# Fitting an antibody to a patch of valines, charges and open backbone

The target is a DUF2493 domain-containing protein from a marine sediment metagenome. The antibody's site on it is chemically mixed: valines and glycines want close, greasy contact, while nearby acids, an arginine and a histidine want polar or charged partners. Its loops also expose backbone that can hydrogen-bond. A binder must satisfy all of this at once.

Every structure and ranking here is a model's prediction, and none has been tested in the laboratory. Each round mutated the best design so far, the template. Residues are numbered sequentially along each chain.

Target sequence: MKVIVCGDRHWIGWAAIKRELERLPSDTVIIHGAAKGADTIAGVLGVRMGLEVRVYPAEWEQFGRAAGAIRNKWMLDARPNLVLAFHNDIRRSRGTANMIGIARKKGVEVKLFED

Starting antibody, heavy and light variable domains: VH: QVQLVQSGAEVKKPGSSVKVSCKASGYNIKNYAMHWVRQAPGQGLEWIGYILPVFSVTEYNQKFKDKATITADESTNTAYMELSSLRSEDTAVYYCARMTKNSDYWGQGTLVTVSS VL: DIQMTQSPSTLSASVGDRVTITCSASSSVKNFHWYQQKPGKAPKLLIYTNNKRYSGVPARFSGSGSGTEFTLTISSLQPDDFATYYCHQTYNLPPTFGQGTKVEVK

Predicted structure:
Amino acid sequence: MKVIVCGDRHWIGWAAIKRELERLPSDTVIIHGAAKGADTIAGVLGVRMGLEVRVYPAEWEQFGRAAGAIRNKWMLDARPNLVLAFHNDIRRSRGTANMIGIARKKGVEVKLFED
Amino acid sequence: QVQLVQSGAEVKKPGSSVKVSCKASGYNIKNYAMHWVRQAPGQGLEWIGYILPVFSVTEYNQKFKDKATITADESTNTAYMELSSLRSEDTAVYYCARMTKNSDYWGQGTLVTVSS
Amino acid sequence: DIQMTQSPSTLSASVGDRVTITCSASSSVKNFHWYQQKPGKAPKLLIYTNNKRYSGVPARFSGSGSGTEFTLTISSLQPDDFATYYCHQTYNLPPTFGQGTKVEVK
């Protein structure tokens, strides 16, 4: 199972992310965009749980302001089964809103979590 | 394709320090945790800690928290582990490893011998 | 820390034998693995996530169990299989290994 984790760059809710990752199959691959907050927490928890983690950093120097959206497209091209988004107000986050939007358009299940 | 090559064996006196290197090829260490594991002569395996360079995160086994310092240099694609205040019981083979279910790669090991 | 206890510590066997190694965890674990190590070499992953074979691992190796009790089975021991075997958990920090089981020539 391939799962994208995204969300608030200021997310500090380790327990929420841990709870959702623990519900996933033990052969799950975690995909994230190397952002602060939710991505960092998912990456560290993935290491602790012994899961495969695939990292897609945004290429800010090459693509400027589009780098985040381009990186989100690359993550979606990996054909994930699920997106877990951790954000209290996605209207204030273009990156998380973009990830949710393109995933739903491709028919990928999205679960949004607020703390 | 993926290869982890460690620095050579070291003989050290008690109280000194040693820095073991682990050069990766075939992938970018920035994006993967690098674990360190030791094996004392005739003994089993002990996990020391890891570095996840993309986030500048390290986590240590409590047993080694004041003994080991794990770092990475992304420009040379190399991880390091420094052992301080060496004692004879630190004599062991030290391995670096990328340990996941889809990519299990280990260095060849570095023997550190601590004797007076 | 989750203690992993293997049984037996040493096992003498002949080529063709069915070999069984057990590992007990001091509390329930989810991500359980088996490693093989030959003298002077780094460990190699054999079985991950309780019962899945790592790439290139022969079908004679199988893992079973869940919770606190796990078993590695070699259905027909081959000359290449004389080695030390370690169980390993990654569910809780710190990751821990069993003390090892040496499989040696009878």
């Amino acid at each position: 199972m391939k799962v994208i984790v995204c969300g608030d760059r200021h997310w500090i809710g380790w327990a929420a992310i841990k709870r959702e990752l623990e519900r996933l199959p033990s052969d799950t691959v975690i995909i994230h965009g190397a952002a602060k907050g939710a991505d960092t927490i998912a990456g560290v928890l993935g290491v602790r749980m012994g899961l495969e983690v695939r990292v897609y950093p945004a290429e800010w120097e090459q693509f400027g302001r589009a780098a985040g959206a381009i990186r989100n497209k690359w993550m979606l091209d990996a054909r994930p089964n699920l997106v877990l988004a951790f954000h209290n107000d996605i209207r204030r986050s273009r990156g998380t809103a973009n990830m949710i939007g393109i995933a739903r358009k491709k028919g990928v299940e999205v679960k949004l979590f607020e703390d | 394709q993926v290869q982890l090559v460690q620095s050579g064996a070291e003989v050290k006196k008690p109280g000194s320090s040693v820095k073991v290197s682990c050069k990766a090829s075939g992938y970018n260490i920035k994006n993967y945790a690098m674990h360190w594991v030791r094996q004392a002569p005739g003994q089993g395996l002990e996990w020391i800690g890891y570095i996840l360079p993309v986030f500048s995160v390290t986590e240590y086994n409590q047993k080694f928290k004041d003994k080991a310092t794990i770092t990475a240099d992304e420009s040379t694609n190399t991880a390091y582990m420094e052992l301080s205040s060496l004692r004879s019981e630190d004599t062991a083979v030290y391995y670096c490893a990328r340990m996941t279910k889809n990519s299990d790669y280990w260095g060849q090991g570095t023997l550190v011998t601590v004797s007076s | 820390d989750i203690q992993m206890t293997q049984s037996p510590s040493t096992l003498s066997a002949s080529v063709g034998d069915r070999v069984t190694i057990t590992c007990s965890a001091s509390s329930s674990v989810k991500n359980f693995h088996w490693y093989q190590q030959k003298p002077g070499k780094a460990p190699k992953l054999l079985i991950y996530t309780n019962n899945k074979r790592y790439s290139g691992v022969p079908a004679r190796f199988s893992g079973s169990g869940s919770g606190t009790e796990f078993t590695l089975t070699i259905s027909s021991l081959q000359p290449d299989d004389f080695a030390t075997y370690y169980c390993h958990q990654t569910y809780n920090l710190p990751p821990t290994f069993g003390q090892g089981t040496k499989v040696e020539v009878k």

In the starting model, heavy-chain F55 covered target H32, A34, D39 and T40, heavy-chain Y50 lay against target V47, and heavy-chain E59 paired with target R48.

## 1. Both chains at once

Round 1 combined heavy-chain Y32→L + Y50→M with light-chain K52→N + T90→L. The set ranked far lower in the prediction, so the template stood. Y50, in CDR-H2, had packed against target V47; Y32 and T90 had made only marginal contacts, and K52 no lasting one. The variant could not be placed reliably, so its contacts cannot explain the drop. Losing the tyrosine's aromatic ring is one possible factor.

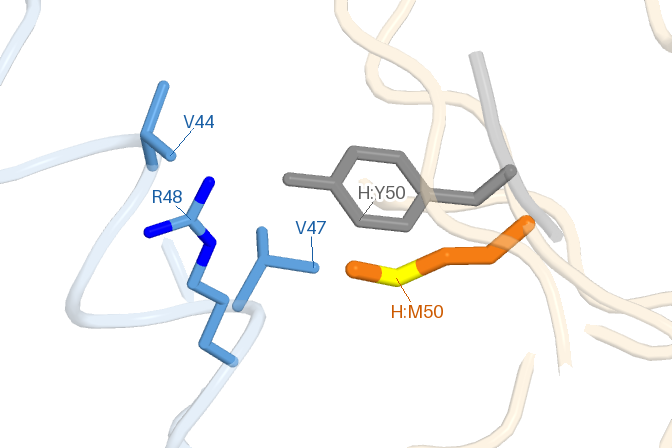
Heavy-chain Y50→M near target V44, V47 and R48, with the old side chain gray, the new one orange and target residues blue. Only one of the repeated predictions is pictured each time, with dashes for its possible hydrogen bonds; the text goes by what most predictions agree on, which may be fewer bonds.

## 2. Two trims in CDR-H2

Heavy-chain F55→V + E59→D was predicted to be strongly damaging, and the template was kept. F55 had spread over target H32, A34, D39 and T40, while E59 held a salt bridge with R48. Both replacements are smaller, which may have left less cover, but the model was too uncertain to show which contacts failed.

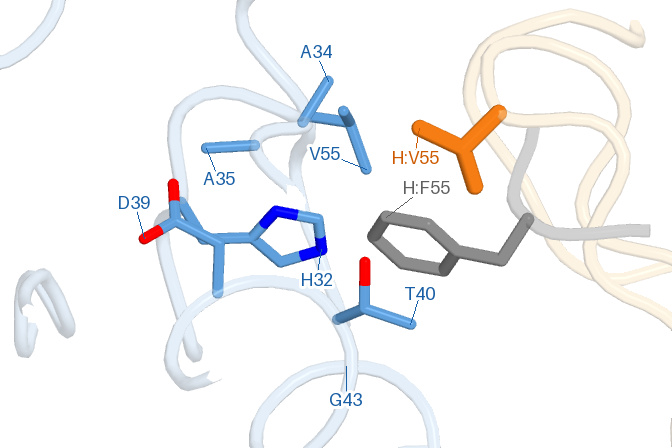
Heavy-chain F55→V beside target H32, A34, D39, T40 and V55.

## 3. Valine at 55 again, in new company

Heavy-chain N31→L + L52→E + F55→V and light-chain Y91→W together came out level with the template, which was retained. V55 still touched target A34 and T40 but gave up H32 and D39. E52 lost the firm packing L52 had on V47, as expected when an acid replaces a greasy side chain. Elsewhere, L31 moved from V55 to P57, and W91 settled on M49. Those gains may have offset the losses.

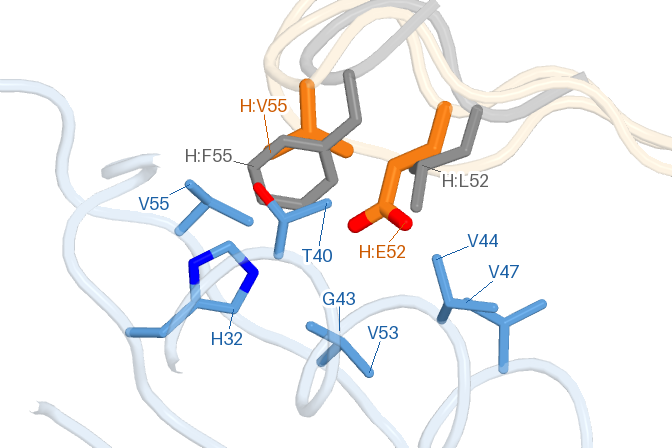
Heavy-chain F55→V and L52→E near target H32, T40, V44, V47 and V55.

## 4. Polar groups on two packing residues

With heavy-chain A33→Q + F55→Y, computed binding went down sharply; the template did not change. A33, in CDR-H1, had sat against target V47, and F55 on the H32–T40 surface. Glutamine is longer and more polar than alanine, so it may have fitted poorly beside a valine. No trustworthy placement emerged, and the two effects cannot be separated.

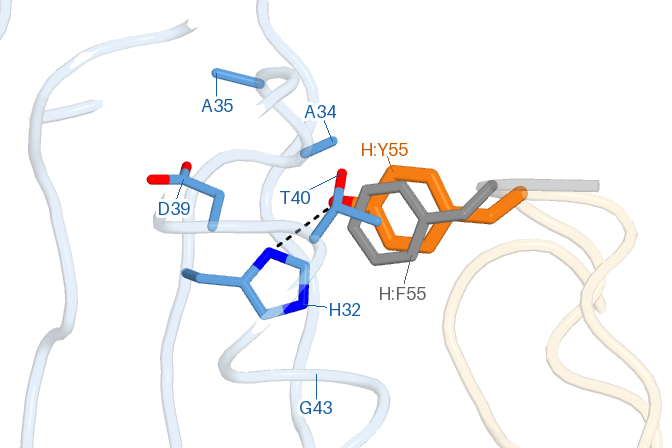
Heavy-chain F55→Y near target H32, A34, D39, T40 and G43.

## 5. Two light-chain loops

Light-chain N31→Q + P95→F outperformed the template in silico and replaced it. In CDR-L1, N31's hydrogen bond to the backbone of target M49 gave way to a glancing contact from Q31. In CDR-L3, P95 had made no lasting contact, whereas F95 packed against R48. That new aromatic surface may have helped, though the pair was tested only together.

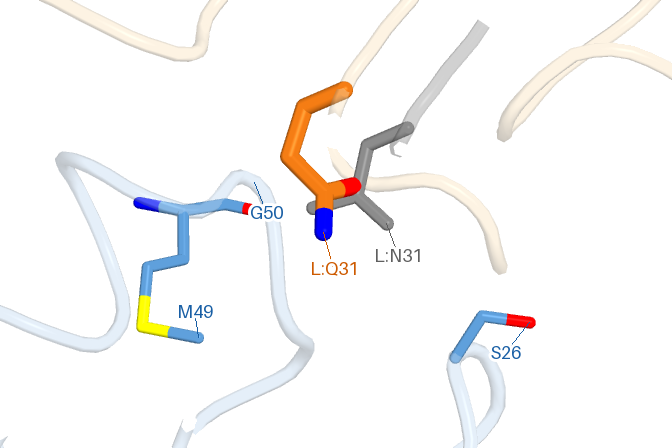
Light-chain N31→Q near target S26, M49 and G50.

## 6. Glycine and proline

Heavy-chain Y50→G + light-chain T49→P ranked lower, and the template remained in place. P49, in CDR-L2, still packed on target S26, but G50 no longer reached V47. Glycine has no side chain with which to cover a valine, a likely contributor. Heavy-chain A33 and light-chain F95 also lost their packing, while new heavy-chain contacts with P57, V55 and R54 did not make up the difference.

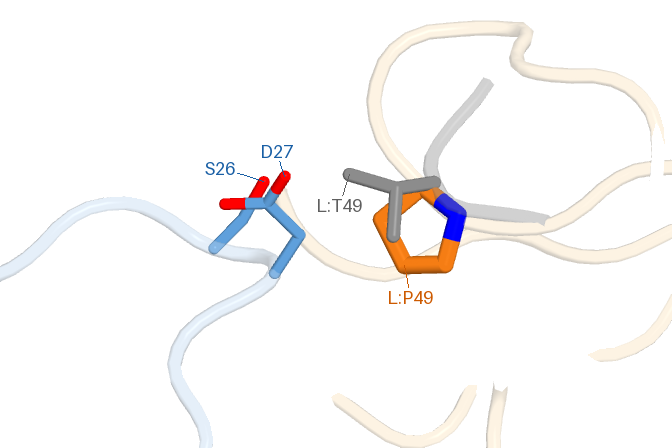
Light-chain T49→P near target S26 and D27, with the old binder laid onto the new pose.

## 7. Histidine at 55

Heavy-chain F55→H + M99→Q and light-chain F32→L came out ahead in the prediction and became the new template. H55 exchanged F55's broad packing for contact with target A34, including a hydrogen bond to its backbone. Histidine can both pack and hydrogen-bond, which may suit this spot. Neither residue 99 nor light-chain residue 32 held a lasting target contact before or after. Heavy-chain K30 gained a salt bridge with E59, and N31 a backbone hydrogen bond with V55, so the credit is shared.

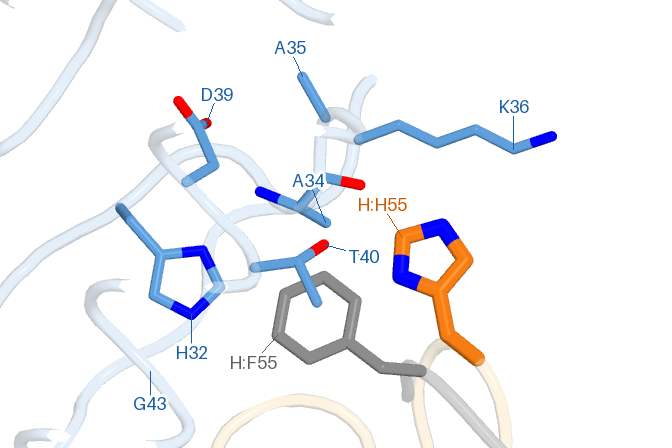
Heavy-chain F55→H near target H32, A34, D39, T40 and G43.

## 8. Arginine at 52

Heavy-chain L52→R + T100→S with light-chain T90→S ranked far lower, leaving the template as it was. L52 had packed on target G43 and V47, T100 on E52, and T90 had shared a backbone hydrogen bond with G50. Arginine's bulk may have been hard to fit against glycine and valine; charge alone is a weaker explanation, since E52 was tolerated in round 3's combination. The pose was too unsure to settle it.

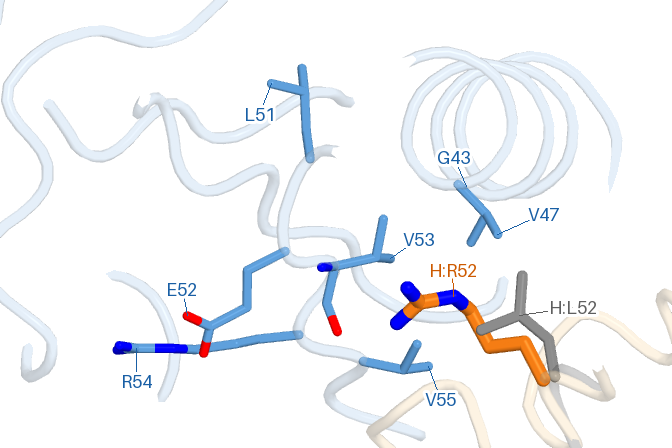
Heavy-chain L52→R near target G43, V47, E52, R54 and V55, with the variant laid onto the earlier design's pose.

## 9. Tyrosine at 54

Heavy-chain V54→Y joined light-chain K52→R + L93→Q + F95→Y. Computed binding fell steeply, and the template was not replaced. Yet Y54 kept its packing on target A34 and V55 and added contacts with H32, including a hydrogen bond. R52 preserved the salt bridge with D27, and Q93 stayed on R48. Y95 traded packing on R48 for a hydrogen bond to V47's backbone. These contacts do not account for so large a drop.

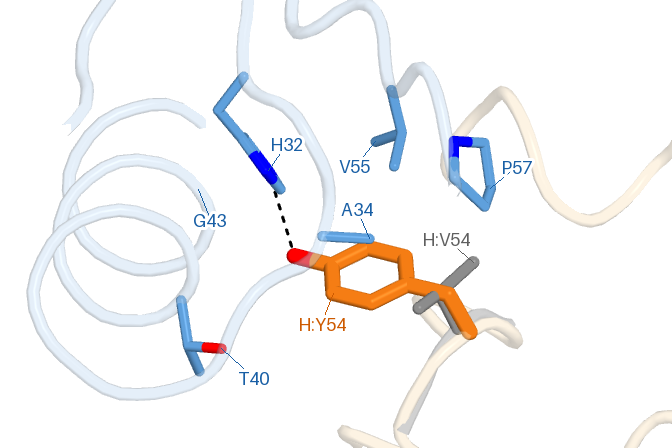
Heavy-chain V54→Y near target H32, A34, T40, V55 and P57.

## 10. Four mutations in the heavy chain

Heavy-chain K30→W + N31→Y + V54→Y + H55→D was predicted to be severely damaging, so the template carried on. Y31 packed on target A34, V55 and P57, while D55 swapped A34 for T40 and V44. Against that, W30 carries no positive charge and could not keep K30's salt bridge with E59, a plausible part of the loss. L52 also came away from G43 and V47.

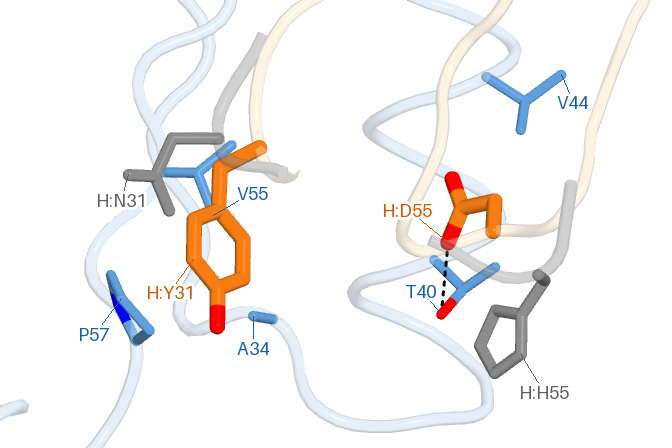
Heavy-chain N31→Y and H55→D near target A34, T40, V44, V55 and P57, with the old binder laid onto the new pose.

## 11. Shorter acids, smaller side chains

Heavy-chain Y50→D + E59→D and light-chain T49→S fell far behind in the prediction, and the template held. D59 kept the salt bridge with target R48 but lost the packing that E59 also provided. D50 merely grazed V47; a small, charged side chain offers a valine little greasy cover, which may have contributed. S49 made only light contact with S26 and D27.

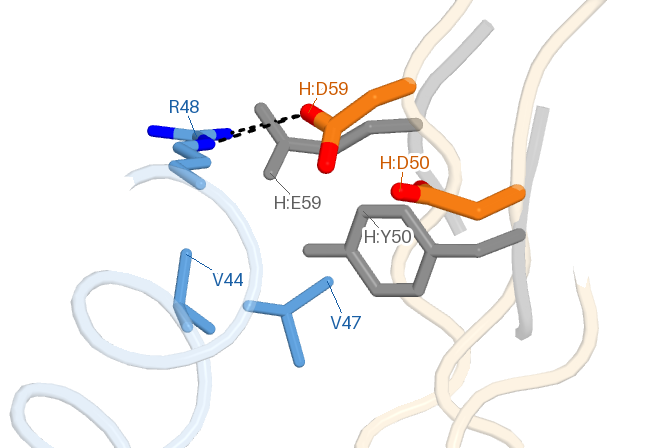
Heavy-chain E59→D and Y50→D near target V44, V47 and R48.

## 12. Phenylalanine returns to 55

Heavy-chain V54→L + H55→F + K101→N + S103→F ranked higher and became the new template. L54 packed on target V55, and F55 again covered H32 and T40. Larger hydrophobic side chains may suit this surface, but four mutations share the result. N101 loosened K101's contacts with D27, V29 and E52, and F103 touched nothing on the target. Contacts from K30 and N31 disappeared, while A33 and Q99 both gained contact with V47.

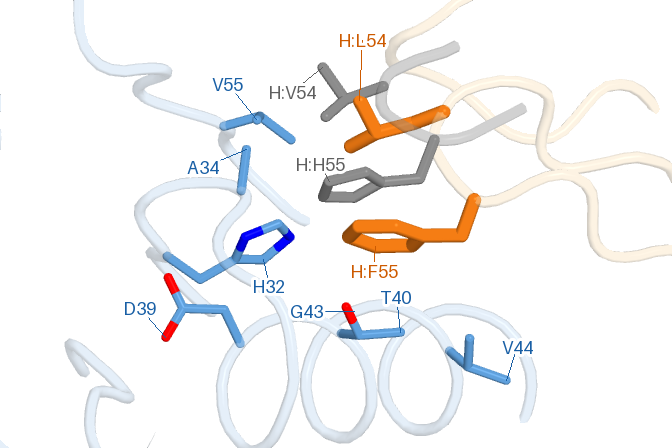
Heavy-chain H55→F and V54→L near target H32, A34, D39, T40 and V55.

## 13. Lysine at 33

Heavy-chain A33→K + Y50→F + T100→V with light-chain F95→S underperformed badly in silico; the template was unchanged. A33 and Y50 had both packed on target V47, and F95 on R48. A long, charged lysine probably suits the valine less well than compact alanine. Without a dependable pose, the cost of each mutation stays unknown.

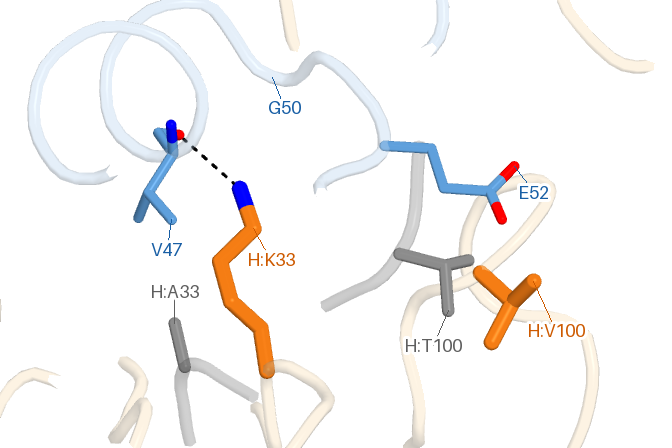
Heavy-chain A33→K and T100→V near target V47, G50 and E52.

## 14. Leucine at 55

Heavy-chain Y50→M + F55→L and light-chain T90→A ranked far lower, and the template stayed put. M50 still packed on target V47, and L55 on H32, T40 and G43. A90 lost T90's steady backbone hydrogen bond with G50, and E59 lost its packing on R48. Leucine lacks phenylalanine's aromatic ring, which may matter, but the contacts do not fully explain the size of the fall.

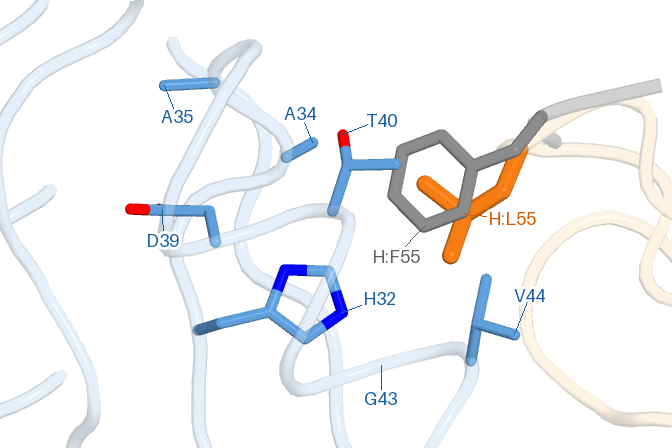
Heavy-chain F55→L near target H32, A34, D39, T40 and G43.

## 15. Close relatives at three positions

Heavy-chain L54→I with light-chain Q31→N + F95→W was predicted to be tolerated, matching the template without displacing it. I54 held target V55 less firmly than L54. N31 kept a hydrogen bond to M49's backbone and added one to G50's, but lost its packing on S26. W95 moved from R48's side chain to G50 and hydrogen-bonded to R48's backbone. These are similar kinds of side chain, which may be why little changed overall.

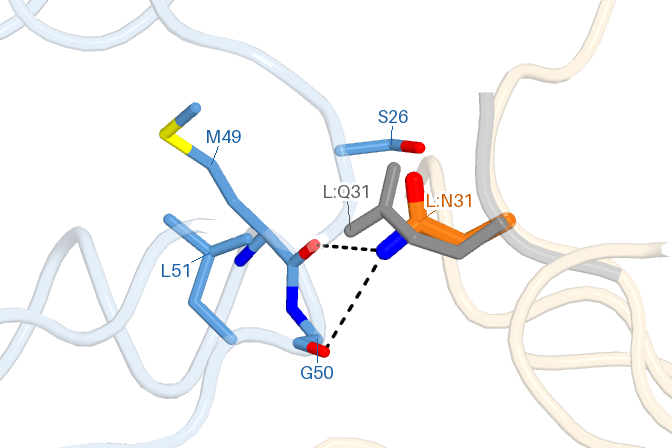
Light-chain Q31→N near target S26, M49, G50 and L51.

## The best design

The round 12 template finished as the best design, ranking far above the starting antibody in the prediction.

Final antibody, heavy and light variable domains: VH: QVQLVQSGAEVKKPGSSVKVSCKASGYNIKNYAMHWVRQAPGQGLEWIGYILPLFSVTEYNQKFKDKATITADESTNTAYMELSSLRSEDTAVYYCARQTNNFDYWGQGTLVTVSS VL: DIQMTQSPSTLSASVGDRVTITCSASSSVKQLHWYQQKPGKAPKLLIYTNNKRYSGVPARFSGSGSGTEFTLTISSLQPDDFATYYCHQTYNLPFTFGQGTKVEVK

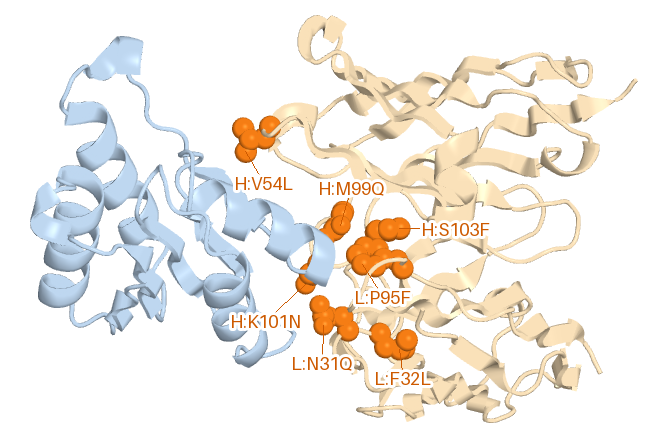
The whole final complex, with the target pale blue, the binder pale orange and side chains that differ from the start shown as orange spheres.

## What this target wants from a binder

The predictions favor a compact, greasy heavy-chain center. Around target V47, they favor A33 and Y50: every set that replaced either one ranked lower, though always alongside other mutations. At 54, leucine or isoleucine looks suitable against V55, while both sets with tyrosine did poorly. At 55, phenylalanine suits H32 and T40; histidine also worked in one combination, and valine gave mixed results.

Charge matters at the edges. Heavy-chain E59 pairs with target R48, and both sets that shortened it to aspartate fell far behind. Light-chain K52 pairs with D27; arginine kept that bridge, but in a set that ranked poorly.

On the light chain, the predictions favor a large aromatic at 95, phenylalanine or tryptophan, near R48, and glutamine or asparagine at 31 to reach M49's backbone. T90 is best left alone, since all three sets that changed it ranked far lower. The main things to avoid are long polar or charged side chains at heavy-chain 33 and a small or acidic one at 50. Because nearly every lesson comes from combined mutations, each is a lead to test singly.